Q: The target is an eCIS core domain-containing protein from Bacteroidales: MKEEGGAAAYTRGEVVCLGEGLLKKVNTKRLAKLLAHELFHVMTRNNIDFRKSMYKIIGFSILDKEIKFSDDVTERFISNPDVNHYDSYAMLSVDGKQQPCTMVICSDRDYAGGSFFDYVHIGLVPLDDKFSPVMKDGKMLMYKLDDASDFYDKVGRNTGYVINPEECLADNFSIALCGDVKELPNPEIINEIVSTIRNFNVD

The starting nanobody, numbered sequentially, is: QVQLQESGGGLVQAGGSLRLSCAASGSIEDFDSVGWYRQAPGKQREFVAISMIYGSFYAGSVKGRFTISRDNAKNTVYLQMNSLEPEDTAVYYCNVDVGGKMYWGQGTQVTVSA

The two are predicted to dock like this:
């Protein structure tokens, strides 16, 4: 679909530019942050170099291929259509060693009450030298976030929405563009986002 | 107080489709989330789908077959269920989250015959 001459022109090609009007379009702070959050997903979907640059800020690397999981494991996964790739990992300290881990969202099927975020679990799946899930006794290894001593050192604590690197970055991006940056736990993440945006080349 | 009323359940053959609706008494644009859960006979309630401000999430068992959607003008949440299987037989509950408080509908029965 051809974009209109305004904001749509900024998403064409390999680079996405943010118009000053979009950044200042705030009848409410919440609306602006929502738009910025969704803009992040549009930018990462349409520009791999931007995606790689942003993921690097929180210590994540992007693979050239999808990580393959067995069907019966993926039935416990919670899918998010905005994040439809299993192609990223971070080097994390789990089980006494630094190893590449990918993030998954999964649940026990039984609902025991509470909000959606009380129901889902974030898993860290270590990857072997071919970037396939590590198996032990015929089962895929999976660790909890608390099992990785350096997880929050990498993703920070500016947001609790850390279910995967894409969403974590989308929230931080919304804060960088439209949020209150005063007294953030990790202002350095915000600064790196702003610097990356400003130094990103437009052809 | 939010009141929810589900409809659209029924009996369908495997491979068929149904569309569930949930009418809400409040503006669904203002809710933190709207969603669907289900409970099969003799089992605990389980998550099916949720629509939040930041996106939608689906249980792995329904991925690619079910789609949550909403019509804000009608304050109605939908669950389009395609390629139904006997294992989808359950009472389906509409759910909303408003400021951390969960509200539930009465449920609608979906029965999928082989």
């Amino acid at each position: 679909m051809k974009e209109e001459g305004g904001a749509a022109a900024y998403t064409r090609g390999e680079v996405v530019c943010l118009g000053e009007g979009l950044l200042k379009k705030v009848n409410t702070k919440r609306l602006a942050k929502l738009l910025a959050h969704e803009l992040f997903h549009v930018m990462t979907r349409n520009n791999i170099d931007f995606r790689k640059s942003m993921y690097k800020i929180i210590g994540f690397s992007i693979l050239d291929k999808e990580i393959k999981f067995s069907d019966d494991v993926t039935e416990r996964f919670i899918s998010n259509p905005d994040v439809n790739h299993y192609d990223s990992y971070a080097m994390l300290s789990v089980d006494g060693k630094q190893q590449p881990c990918t993030m998954v969202i999964c649940s026990d099927r039984d609902y025991a009450g509470g909000s959606f975020f009380d129901y889902v679990h974030i898993g860290l799946v270590p990857l072997d030298d071919k970037f396939s899930p590590v198996m032990k006794d015929g089962k895929m290894l999976m660790y909890k976030l608390d099992d990785a001593s350096d997880f929050y050192d990498k993703v920070g604590r500016n947001t609790g929405y850390v279910i995967n690197p894409e969403e974590c970055l989308a929230d931080n991006f919304s804060i960088a563009l439209c949020g209150d940056v005063k007294e953030l736990p990790n202002p350095e993440i915000i600064n790196e986002i702003v610097s990356t945006i400003r130094n990103f080349n437009v052809d | 107080q939010v009141q929810l009323q589900e409809s659209g359940g029924g009996l369908v053959q495997a491979g068929g489709s149904l569309r569930l609706s949930c009418a809400a008494s409040g503006s669904i644009e203002d809710f933190d989330s709207v969603g669907w859960y289900r409970q099969a006979p003799g089992k605990q309630r389980e998550f099916v789908a949720i629509s939040m401000i930041y996106g939608s999430f689906y249980a792995g068992s329904v991925k690619g077959r079910f789609t949550i959607s909403r019509d804000n003008a009608k304050n109605t949440v939908y669950l389009q269920m395609n390629s139904l299987e006997p294992e989808d037989t359950a009472v389906y509950y509409c759910n909303v989250d408003v400021g951390g408080k969960m509200y539930w509908g009465q449920g609608t029965q979906v029965t999928v015959s082989a």

A: All structures and binding changes here are computed predictions, not observations.

Q: Can I order methionine 52 to asparagine with phenylalanine 57 to methionine without losing binding?

A: No, predicted binding drops sharply. In the parent sequence, these CDR2 residues together cover the target's Ile78, Asn80, Phe116, Phe117 and Ile163. The mutant cannot be placed reliably, perhaps because a polar amide and a flexible chain suit this oily patch poorly.

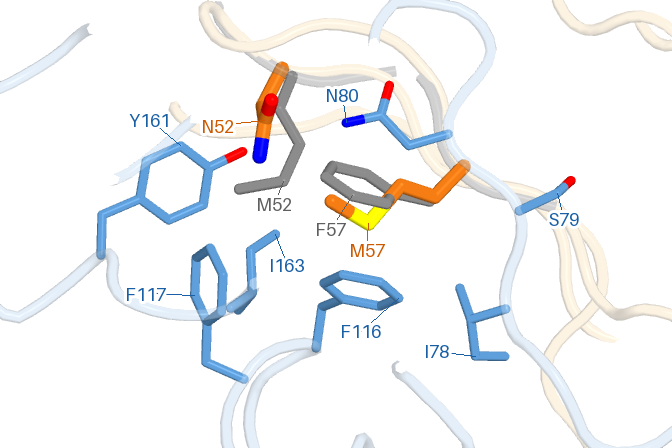
Positions 52 and 57 (old side chains gray, new orange), overlaid on the earlier pose near target Ile78, Phe116 and Phe117 (blue). Each close-up shows one of several predicted models, with close polar atoms joined by dashes; only those that persist from model to model count as bonds in the text.

Q: Does tyrosine 54 to arginine with tyrosine 58 to phenylalanine improve binding?

A: Yes, predicted binding improves, and this becomes the parent sequence. In CDR2, Arg54 gives up tyrosine's contacts with target Leu34 and His37, keeps Tyr161 and adds a salt bridge to Asp171. That charge pair probably helps, since Phe58 simply preserves the backbone hydrogen bond to target Ser79 and the packing against Pro81.

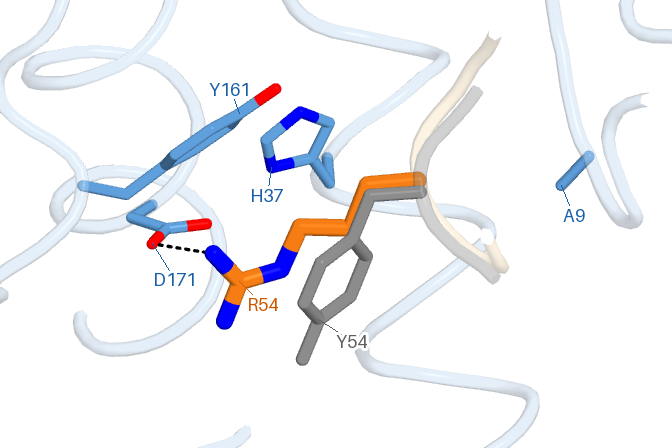
Tyrosine 54 to arginine, overlaid on the new pose near target Tyr161 and Asp171.

Q: True or false: isoleucine 50 to leucine with phenylalanine 58 to tyrosine strengthens binding.

A: False; predicted binding is essentially unchanged, so the parent sequence stays. Either aliphatic side chain at CDR2 position 50 rests against target Phe116, and restoring the hydroxyl at 58 alters no contact.

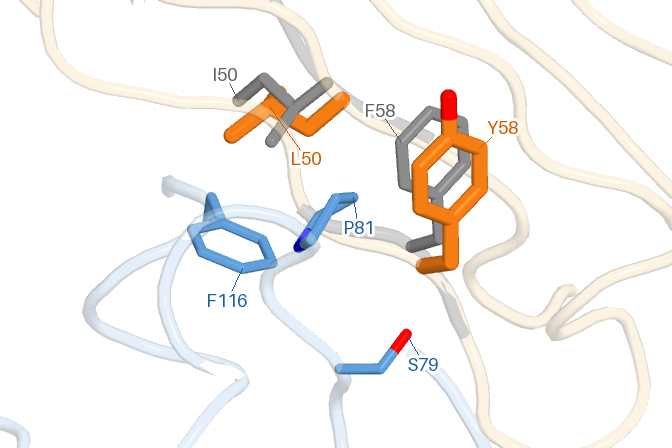
Leu50 and Tyr58 near target Ser79, Pro81 and Phe116.

Q: Is isoleucine 50 to asparagine with arginine 54 to asparagine worth it?

A: Probably not; binding is predicted to fall. Asn54 loses the bridge to target Asp171 and only grazes Tyr161. Asn50 still meets target Phe116, but offers a polar group to a hydrophobic ring. Either could be costly.

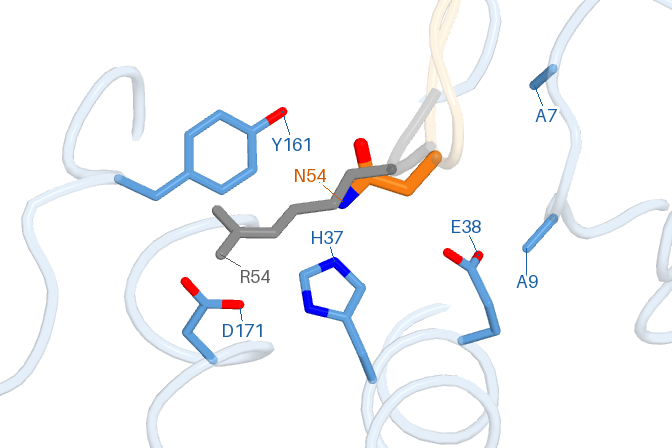
Arginine 54 to asparagine near target Tyr161 and Asp171.

Q: Can I order isoleucine 53 to glutamate with serine 56 to proline without losing binding?

A: Yes, binding should improve, and both mutations join the parent sequence. Glu53 keeps contact with target Ala8 and trades Leu34 for a salt bridge to Arg30. Where serine made only glancing contact, Pro56 nestles against target Gly5 and Pro81, and may also stiffen CDR2.

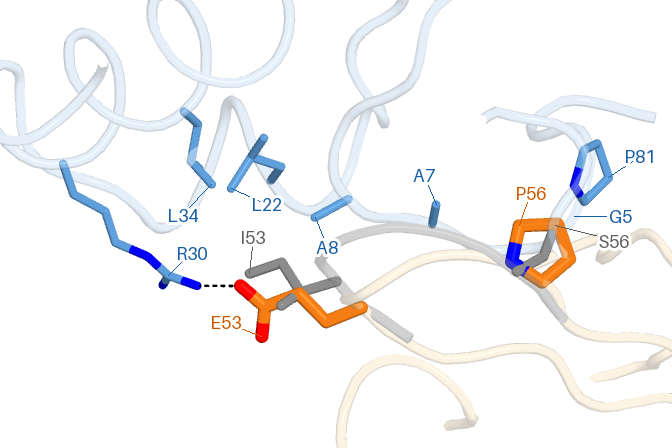
Glu53 and Pro56 near target Gly5, Arg30 and Pro81.

Q: Does glycine 55 to arginine with alanine 59 to serine improve binding?

A: No, predicted binding is much worse. Glycine only brushed target Ala7, while Arg55 forms salt bridges with Glu38, Asp82 and Glu167. Ser59, like alanine, makes little contact. However, framework Arg45 and Glu46 lose their bonds to target Tyr111 and Arg109, so accommodating arginine may shift the binder.

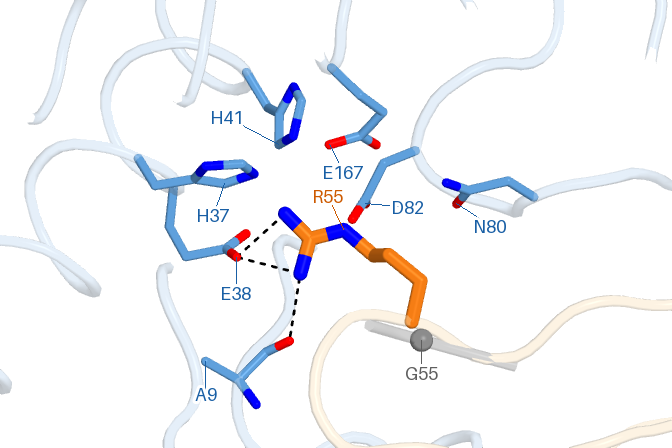
Glycine 55 to arginine near target Glu38, Asp82 and Glu167.

Q: True or false: proline 56 to serine with alanine 59 to aspartate strengthens binding.

A: False; predicted binding weakens. Ser56 gives up the close fit against target Gly5 and Pro81. Asp59 brings a charge near target Glu75 and the hydrophobic Phe77 and Ile78 without gaining a partner. Both plausibly hurt.

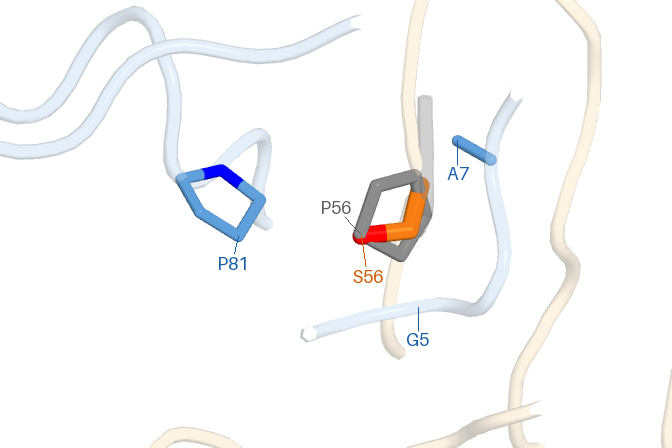
Proline 56 to serine near target Gly5 and Pro81.

Q: Is alanine 59 to glycine with methionine 102 to glutamine worth it?

A: Probably, yes. A gain is predicted, making this the parent sequence. Gly59, like alanine, only skims target Phe77 and Ile78. In CDR3, Gln102 keeps methionine's contact with target Gly114 but loses Ser115. The contacts don't explain the gain.

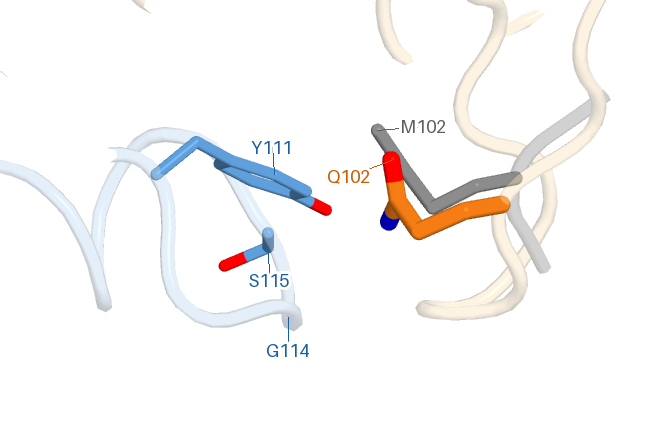
Methionine 102 to glutamine near target Gly114 and Ser115.

Q: Can I order phenylalanine 58 to glycine with glycine 59 to phenylalanine without losing binding?

A: No, a large drop is predicted. Gly58 still bonds to target Ser79 but leaves Pro81. Phe59 now presses against target Ile78 and Phe116, while framework Phe47 loses Ile78, and Gln44 and Arg45 lose contacts with target Asp110 and Tyr111. The relocated ring may crowd a patch already filled.

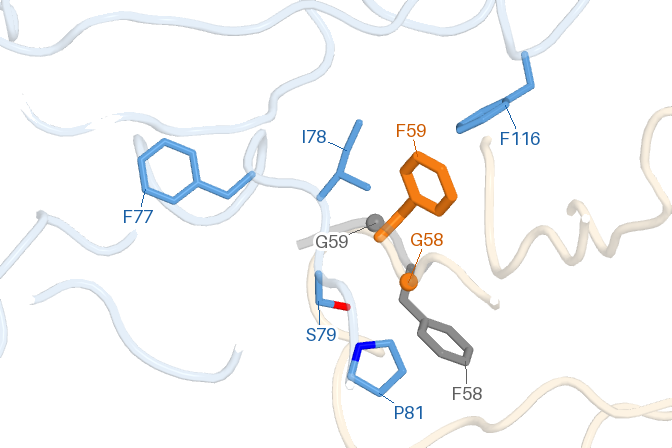
Gly58 and Phe59 near target Ile78, Pro81 and Phe116.

Q: Does phenylalanine 58 to isoleucine with aspartate 97 to serine improve binding?

A: No, predicted binding is worse. Ile58 keeps the backbone bond to target Ser79 but no longer rests on Pro81. In CDR3, Ser97 loses aspartate's faint contact with target Ser115. Neither mutation can be singled out.

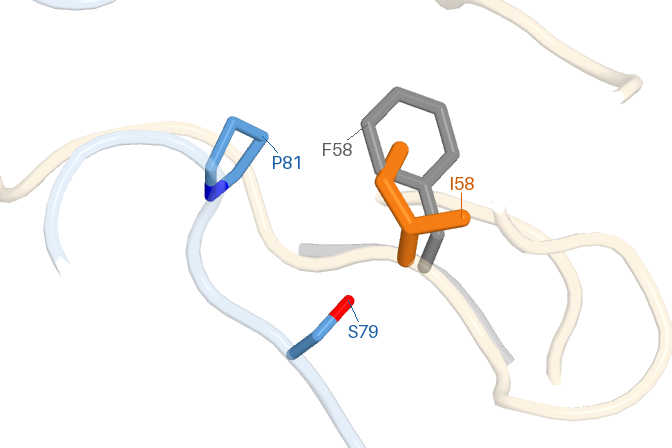
Phenylalanine 58 to isoleucine near target Ser79 and Pro81.

Q: True or false: serine 51 to glutamine with phenylalanine 58 to isoleucine strengthens binding.

A: False; binding is expected to weaken. In CDR2, Gln51 keeps serine's hydrogen bond to the target's Gly5 backbone and adds packing there. Ile58 again misses target Pro81, and its presence in both losses suggests it fits poorly.

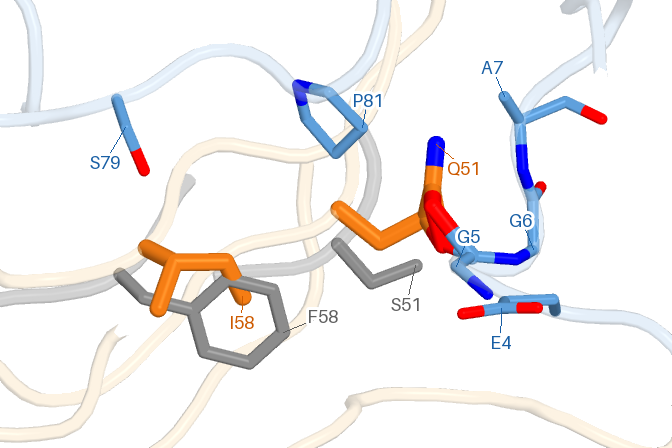
Gln51 and Ile58 near target Gly5, Ser79 and Pro81.

Q: Is aspartate 97 to serine with glutamine 102 to lysine worth it?

A: Probably not; predicted binding falls steeply. Lys102 keeps contact with target Gly114 and adds hydrogen bonds to its backbone and to Tyr111, while Ser97 again loses touch with Ser115. These contacts don't account for the drop. Both mutations make CDR3 more positive, which may be unfavorable.

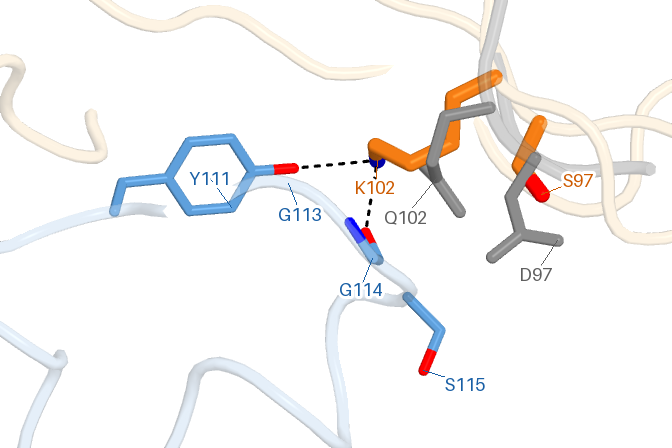
Ser97 and Lys102 near target Tyr111, Gly114 and Ser115.

Q: Can I order glutamate 29 to phenylalanine with phenylalanine 58 to serine without losing binding?

A: Yes, binding should hold steady, though the parent sequence stays. In CDR1, Phe29 lies against target Gly21 and Lys25, which glutamate only grazed. Ser58 loses target Pro81 but adds hydrogen bonds to Ser79. Gains and losses may cancel, or the ring at 58 may be replaceable.

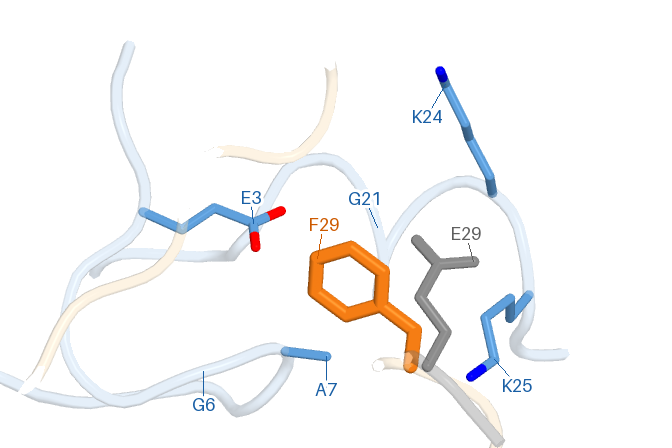
Glutamate 29 to phenylalanine near target Gly21 and Lys25.

Q: Does serine 51 to threonine with proline 56 to asparagine improve binding?

A: No, predicted binding declines. Thr51 bonds to the target backbone at Gly6 and Ala7 instead of Gly5. Asn56 also bonds to target Ala7 but gives up packing on Gly5 and Pro81. The new bonds may not make up for proline's fit.

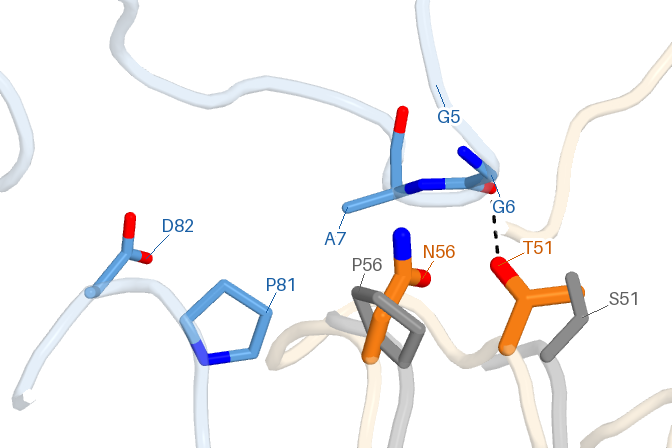
Thr51 and Asn56 near target Gly5, Gly6, Ala7 and Pro81.

Q: True or false: methionine 52 to tyrosine with phenylalanine 58 to leucine strengthens binding.

A: False; predicted binding is far weaker. Leu58 retains target Ser79 and Pro81, so suspicion falls on Tyr52, which keeps Phe117 and gains a backbone bond to Gly6 but loses Phe116. Methionine's flexible, nonpolar chain may fit the two rings better.

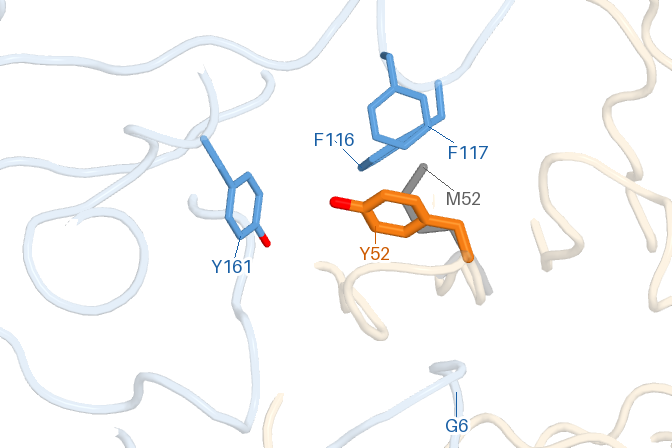
Methionine 52 to tyrosine near target Gly6, Phe116 and Phe117.

Q: Is arginine 54 to glutamine with glycine 55 to alanine worth it?

A: Probably not; a large loss is predicted. Neutral Gln54 still meets target Tyr161 but forfeits the Asp171 salt bridge. Ala55 makes little more contact than glycine, and its methyl group may restrict the loop's shape.

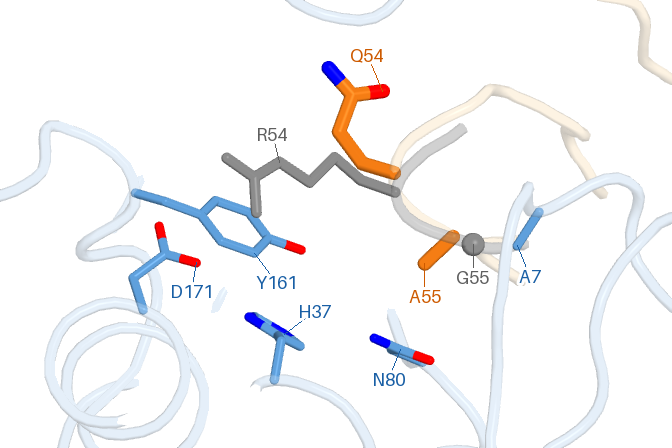
Gln54 and Ala55 near target Ala7, Tyr161 and Asp171.

Q: Which design comes out best, and what does this target want?

A: The best carries Glu53, Arg54, Pro56, Phe58, Gly59 and Gln102, and is predicted to bind far better than the starting nanobody: QVQLQESGGGLVQAGGSLRLSCAASGSIEDFDSVGWYRQAPGKQREFVAISMERGPFFGGSVKGRFTISRDNAKNTVYLQMNSLEPEDTAVYYCNVDVGGKQYWGQGTQVTVSA

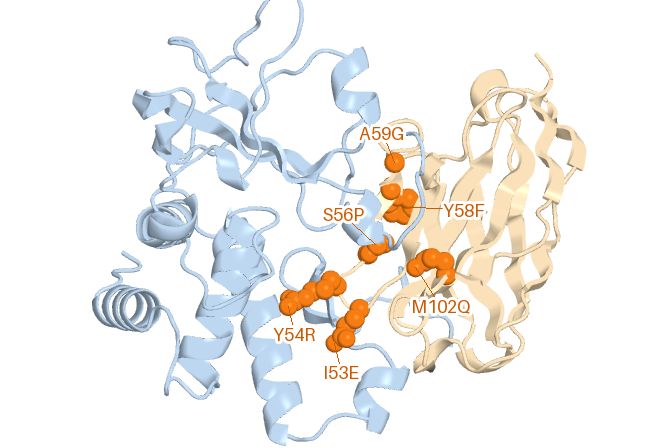
The final complex, with target pale blue, binder pale orange and changed side chains as orange spheres.

Mutations always came in pairs, so individual preferences are inferences. The predictions favor a hydrophobic center, with binder Phe47, Ile50, Met52 and Phe57 covering the target patch around Ile78, Phe116 and Phe117. Leucine appears acceptable at 50.

Around that center, they favor an acid at 53 for target Arg30, arginine at 54 for Asp171 and Tyr161, and proline at 56 against Gly5 and Pro81. Position 58 holds target Ser79 through its backbone, with phenylalanine or tyrosine also covering Pro81, though serine may be tolerated. The best design also keeps Ser51, Asp97 and Gln102, along with the framework contacts from Arg45 and Glu46 to target Tyr111 and Arg109.

The predictions argue against polar replacements in the center, neutral amides at 54, isoleucine at 58, added positive charge in CDR3, and enlarging the glycines at 55 and 59. Extra salt bridges or hydrogen bonds are no guarantee of better predicted binding, especially when established contacts give way.